# Nanobody edits against a Helobdella robusta RRM domain-containing protein

Target sequence: EVDGRSIWVGNVDYGATLKGMNKHFEQCGLIKSTKILRDKYSGKPKGFAYIEFLDVVSIKLALKLNESLFCGRQIKVTAKRTNIHGLSTTDRKPRGRGIRSRG

Starting nanobody (VHH) sequence: QVQLQESGGGLVQAGGSLRLTCALSERLRNPQALGWFRQPPGKEREFVASLNLILELTHYTDSVKGRFTISRDNAENTLYLQMNSLKTEDTAVYYCAASRSASPMTPEEADYWGQGTQVTVSS

Here is the predicted structure of the unmutated complex.
Amino acid sequence: EVDGRSIWVGNVDYGATLKGMNKHFEQCGLIKSTKILRDKYSGKPKGFAYIEFLDVVSIKLALKLNESLFCGRQIKVTAKRTNIHGLSTTDRKPRGRGIRSRG
Amino acid sequence: QVQLQESGGGLVQAGGSLRLTCALSERLRNPQALGWFRQPPGKEREFVASLNLILELTHYTDSVKGRFTISRDNAENTLYLQMNSLKTEDTAVYYCAASRSASPMTPEEADYWGQGTQVTVSS
């Protein structure tokens, strides 16, 4: 599940690069992909990124980097949400049915 | 004003052990990574070991794995490098370093440096 292996990273400085982002998070585990989100028209960074790890176990370590300093800013790190509706009881469907992300 | 100060260097025979100490000043603003570098005679400063304070993970250059151990004493605000099975090629000036970033430490990423302590390993 891609979203279950992914984090959202906020408060990302304009000067951030894919190489720098990957270096910051690589100690958490192998990274499958990193996407720094940019405005489609101007091409300028939007201030956040997604990182997908190869293994879900990396999420636990990656969340520890919440509020760590990267490119001079304290970044925000949260798990990429797969689904906001959820089921964990007998009267609800399982949460995470279908994969969905929020920015 | 000194924010990092190394001590514990000296002359030691090959096969011996030495423990380096780095005192961290309280002025040092919330470091997220600590490390040791060394500069062998006539060479550039090179990475030895690092400690990611956020992830609590260590990393070592290949030539010292299994022989050197980086550690920290939070109560004493002190970083250590325990060096065992020393070889003549470990001869260098050793520097402790600190970074405000949790990224893997390189000389370019380190924000603070100590003055260095000489380690000489004789055969």

The site on this RRM domain-containing protein comprises helix residues K23, H24, E26, Q27, C28, L61, K64 and L65, and strand residues S68 and L69. Numbering is sequential along each chain, not by an antibody scheme. All structures and binding outcomes are computed, not measured. Each trial edits the nanobody and is compared with the reference, the best design up to that point.

## CDR3 beside target K23 to Q27

Trial 1, P104Q, leaves predicted binding unchanged, and the edit is dropped. Proline lies against target K23, E26 and Q27, with a backbone hydrogen bond to K23, whereas glutamine only grazes them. Binder Q32 also loses target S68. These losses cost little, suggesting that proline is not essential here.

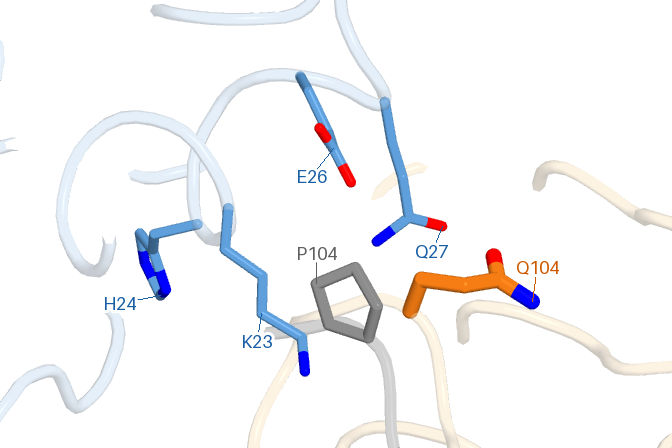
P104Q near target K23, H24, E26 and Q27, with the old side chain gray, the new one orange and target residues blue. Here and below, any dashes link polar atoms that lie close in one sampled model; only those that persist from model to model count as bonds in the text.

In trial 2, A102Q improves predicted binding and enters the reference. Alanine hardly reaches target H24, L65 and L69, while the longer glutamine rests against H24. Binder S103 trades its hydrogen bond to H24 for bonds to target K23 and E26, binder L55 gains target K64, and P104 loses some packing. Added reach and the rearranged bonds may both contribute.

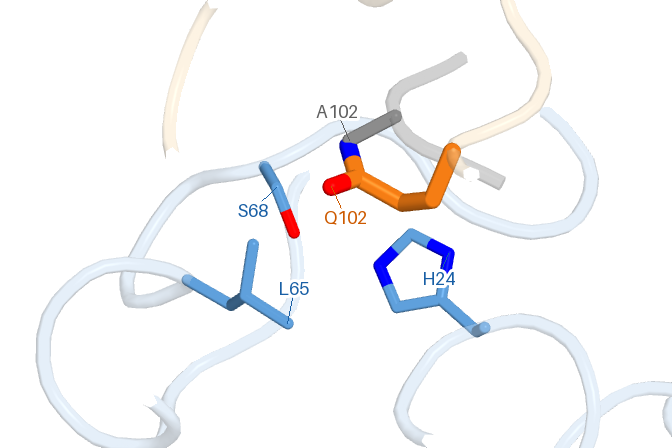
A102Q with target H24, L65 and S68.

## CDR1 and CDR3 around target L69 and Q27

Trial 3, P31I in CDR1, ranks higher and is carried forward. Neither residue keeps contact with the target, but binder N30 now meets target L69, and S103 shifts a hydrogen bond from target E26 to Q27. The effect is probably indirect, perhaps because removing proline frees the loop backbone.

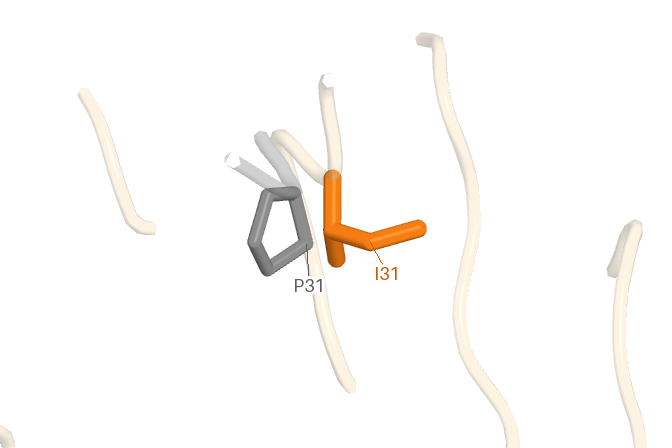
P31I, with no target residue near enough to draw.

With Q32E in trial 4, predicted binding is sharply reduced. Glutamine touches target L69 and hydrogen-bonds to its backbone; with glutamate, the complex cannot be modelled reliably. A plausible cause is that glutamate cannot donate a hydrogen bond and brings negative charge near target E67.

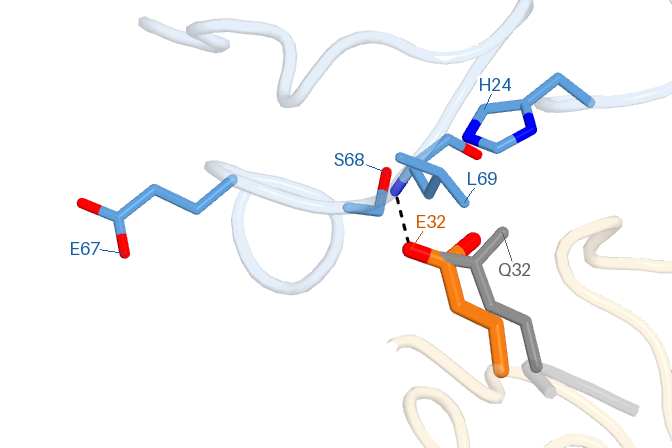
Q32E with target H24, E67, S68 and L69.

Trial 5, A33N+P104W, greatly improves predicted binding and becomes the reference. Neither old residue holds a lasting contact at this stage. N33 now hydrogen-bonds to target Q27, while W104 lays its broad ring against E26 and Q27 and bonds to E26 through a backbone group. Binder N52 and Q102 add contacts with Q27, and L57 moves from Q27 to target L61, although Q32 and I54 lose some packing. Enclosing Q27 likely helps, but neither edit can be credited alone.

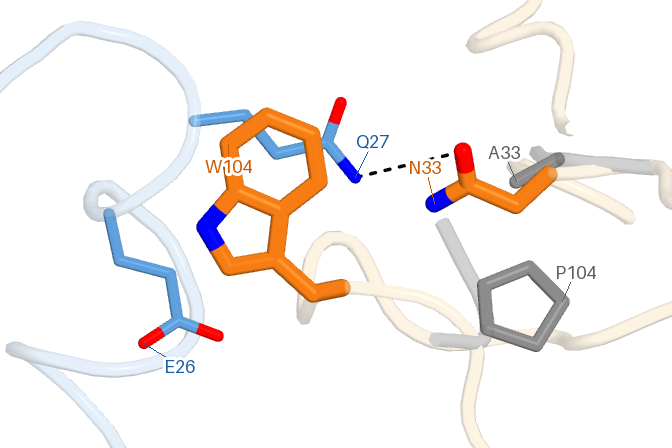
A33N+P104W with target E26 and Q27, the old binder laid onto the new pose.

## CDR2 over target L61 and L65

Trial 6, L57W, ranks far lower. Leucine sits against target L61, whereas tryptophan leaves the binder without a dependable placement. This nonpolar contact may suit a compact side chain better than a large ring.

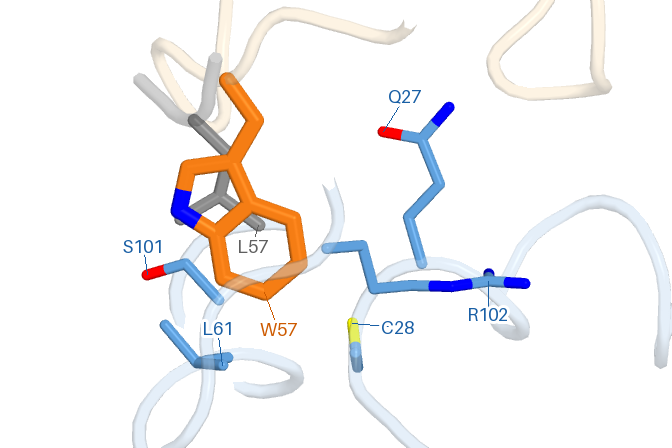
L57W with target Q27, C28, L61, S101 and R102.

Predicted binding is essentially unchanged by I54L in trial 7, so isoleucine stays. Both isomers cover target L65, and leucine also reaches S68. Either aliphatic shape appears adequate.

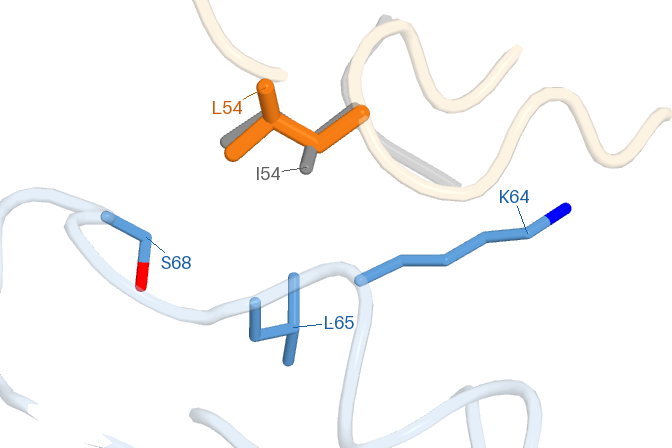
I54L with target K64, L65 and S68.

## Polar contacts at target H24, Q27 and L69

In trial 8, Q102V strongly reduces predicted binding. Valine preserves the packing with target H24 and L65 and the backbone hydrogen bond to Q27, and binder Q32 regains packing with target L69. However, binder N33 and N52 both lose their hydrogen bonds to Q27. The short, branched side chain may disturb how the neighboring loops sit.

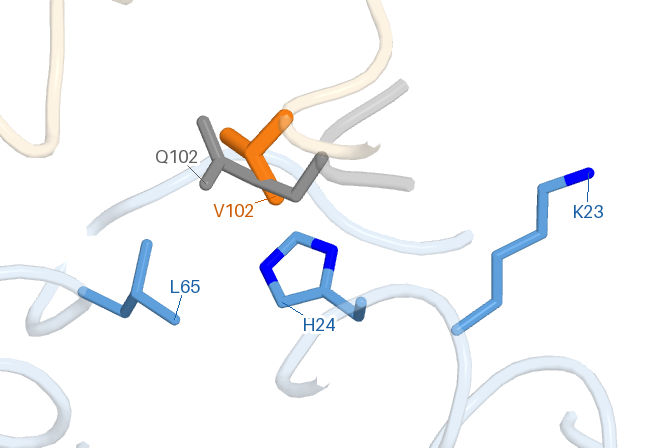
Q102V with target K23, H24 and L65.

Q32W, in trial 9, ranks well below the reference. The hydrogen bond to the backbone of target L69 disappears, and tryptophan only brushes that residue. Taken with Q32E, this suggests that the position needs glutamine's slim, neutral amide.

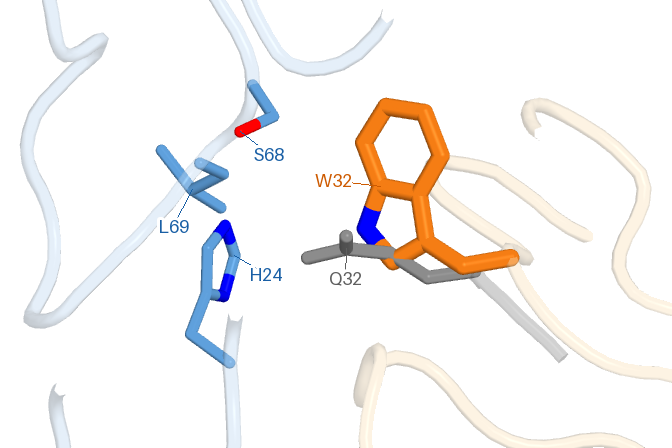
Q32W with target H24, S68 and L69.

Trial 10, N33H+Q102S, produces a large reduction in predicted binding. Histidine scarcely contacts target Q27, to which asparagine bonds. Serine gains a hydrogen bond to target H24 but gives up L65 and Q27. The pose shifts, binder L57 leaves target L61, and S103 loses its bonds to E26 and Q27. A weakened network around Q27 is a likely cause, though the two edits cannot be separated.

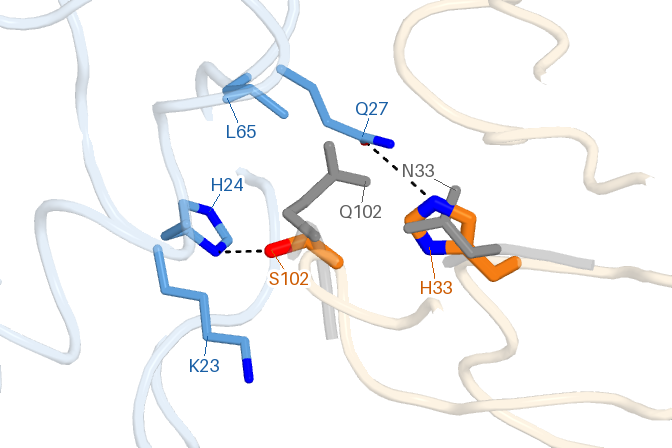
N33H+Q102S with target K23, H24, Q27 and L65.

N52R in CDR2 ranks much lower in trial 11. Asparagine both touches and hydrogen-bonds to target Q27, while arginine yields no trustworthy model of the complex. A long, charged side chain probably fits poorly in this crowded region.

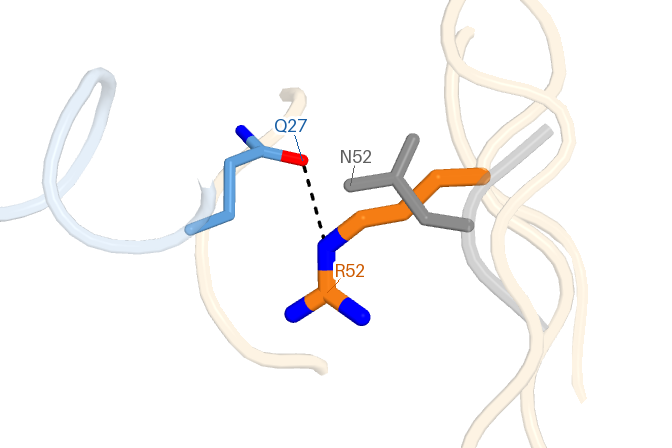
N52R with target Q27.

## The target K23 and E26 surface and the site's margins

For trial 12, S103N, predicted binding is greatly reduced. Serine contacts target K23, hydrogen-bonds to E26 and makes a backbone bond to Q27; asparagine retains only K23. Binder I54 gains target K64, but the N33 and W104 hydrogen bonds and the L57 contact are lost. Even modest extra bulk appears to unsettle the interface.

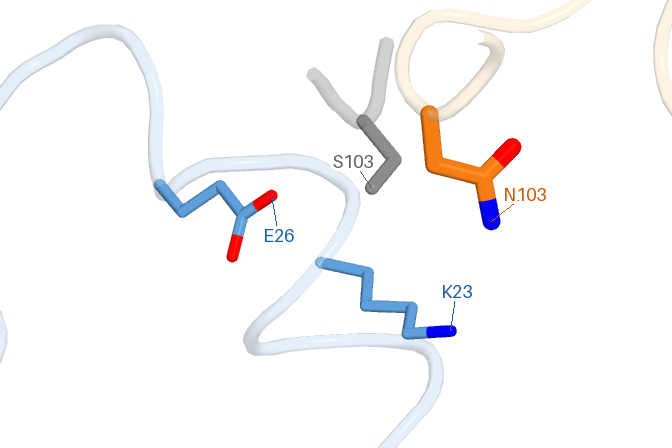
S103N with target K23 and E26.

Trial 13, S103R, also ranks lower, though less severely. Arginine keeps the target K23 contact and the backbone bond to Q27, but not the bond to E26. Binder W104 loses its own bond to E26, and binder E109 loses a salt bridge with K23. Arginine's flexibility may soften the misfit without replacing serine's hydroxyl.

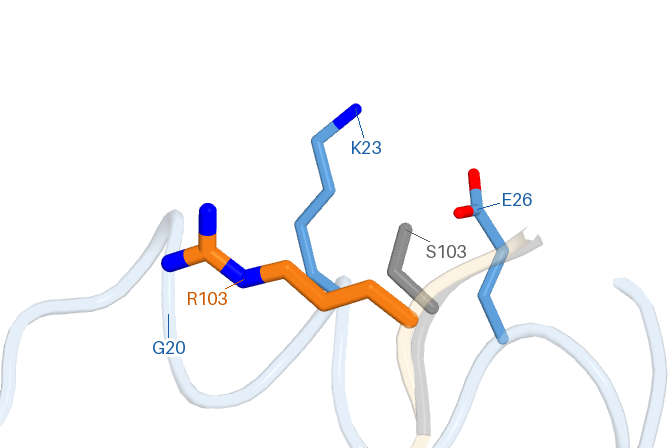
S103R with target G20, K23 and E26.

E56D in CDR2, trial 14, makes no appreciable difference to predicted binding and is not kept. Glutamate only skims target K64, and the shorter aspartate has no persistent contact. This marginal charge pairing seems to contribute little.

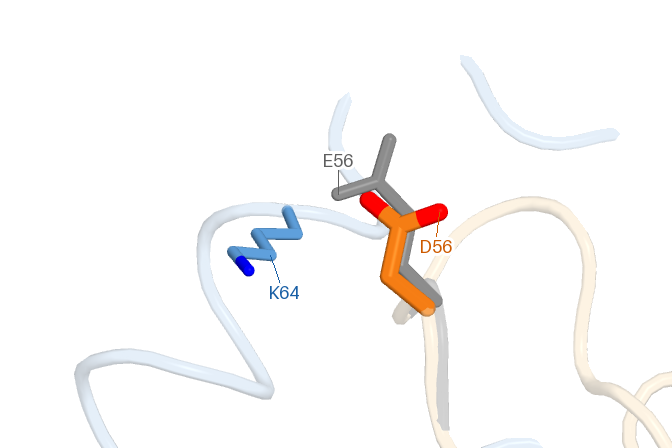
E56D with target K64.

In trial 15, S103E ranks far lower, and no reliable binding arrangement emerges. Glutamate places an acid where serine bonds to acidic target E26, so repulsion may add to crowding. All three replacements at this position are larger than serine, and all rank below it.

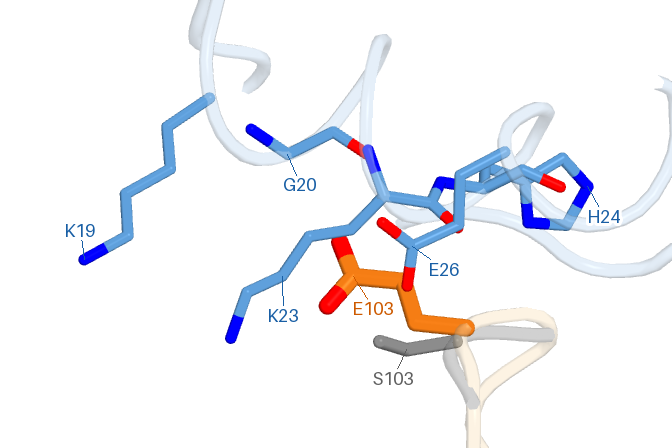
S103E with target K19, G20, K23, H24 and E26, the variant laid onto the earlier design's pose.

## The leucine surface of target L61, L65 and L69

Trial 16, N30S in CDR1, leaves predicted binding about level, and asparagine is retained. Asparagine leans on target L69, which the smaller serine hardly reaches. That contact appears dispensable.

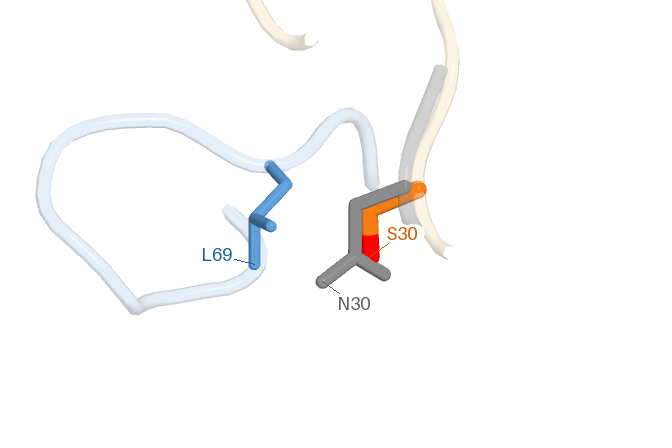
N30S with target L69.

With I54P+L57R in trial 17, predicted binding is heavily reduced. Proline still covers target L65, and arginine keeps L61 while adding a hydrogen bond to the backbone of Q27. Elsewhere, binder N33 loses its bond to Q27 and S103 its bond to target E26. Either proline's backbone constraint or arginine's size and charge could be responsible.

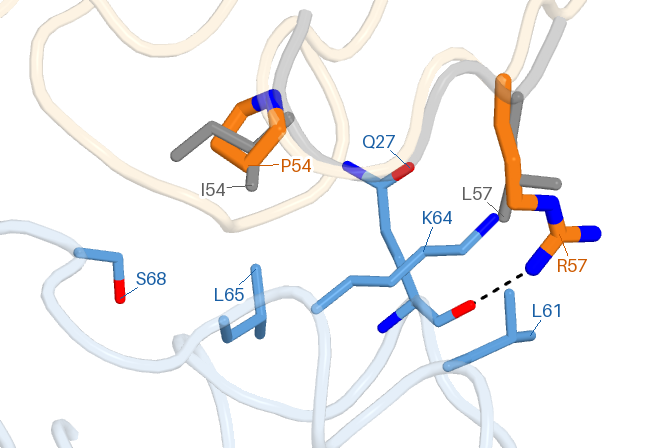
I54P+L57R with target Q27, L61, K64, L65 and S68.

## The interface as a whole

The best design is the trial 5 reference, P31I+A33N+A102Q+P104W. It ranks far above the start, and its interface is predicted with confidence.

Best design sequence: QVQLQESGGGLVQAGGSLRLTCALSERLRNIQNLGWFRQPPGKEREFVASLNLILELTHYTDSVKGRFTISRDNAENTLYLQMNSLKTEDTAVYYCAASRSQSWMTPEEADYWGQGTQVTVSS

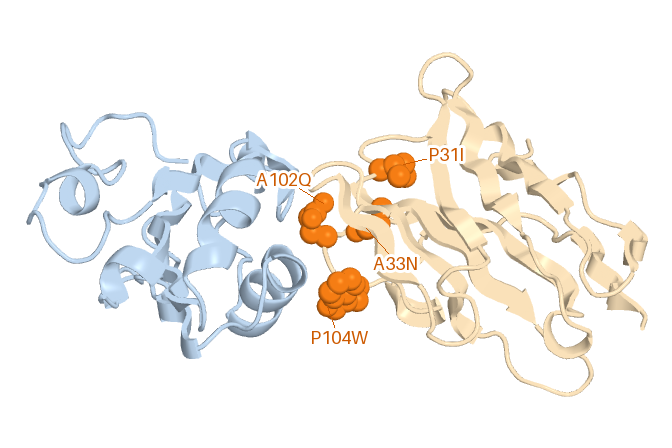
The final complex, with the target pale blue, the binder pale orange and side chains that differ from the start as orange spheres.

The predictions favor a binder that surrounds target Q27, using the short amides of N33 and N52, backbone hydrogen bonds from Q102 and S103, and the ring of W104, although N33 and W104 were only introduced together. In CDR3, they favor glutamine at 102 against target H24 and L65, and a small hydroxyl at 103 for target E26, with binder E109 pairing with target K23. In CDR1, they favor a neutral amide at 32 for the backbone of target L69, and isoleucine over proline at 31.

Aliphatic residues at binder positions 54, 55 and 57 cover target L61 and L65, with L55 making the broadest contact, though it was never varied. Positions 30, 54 and 56 tolerate the conservative edits tried. The predictions disfavor glutamate or tryptophan at 32, arginine at 52, tryptophan at 57, valine at 102 and larger residues at 103. More generally, they disfavor edits that cost the hydrogen bonds to target E26 and Q27, even when a new contact forms elsewhere.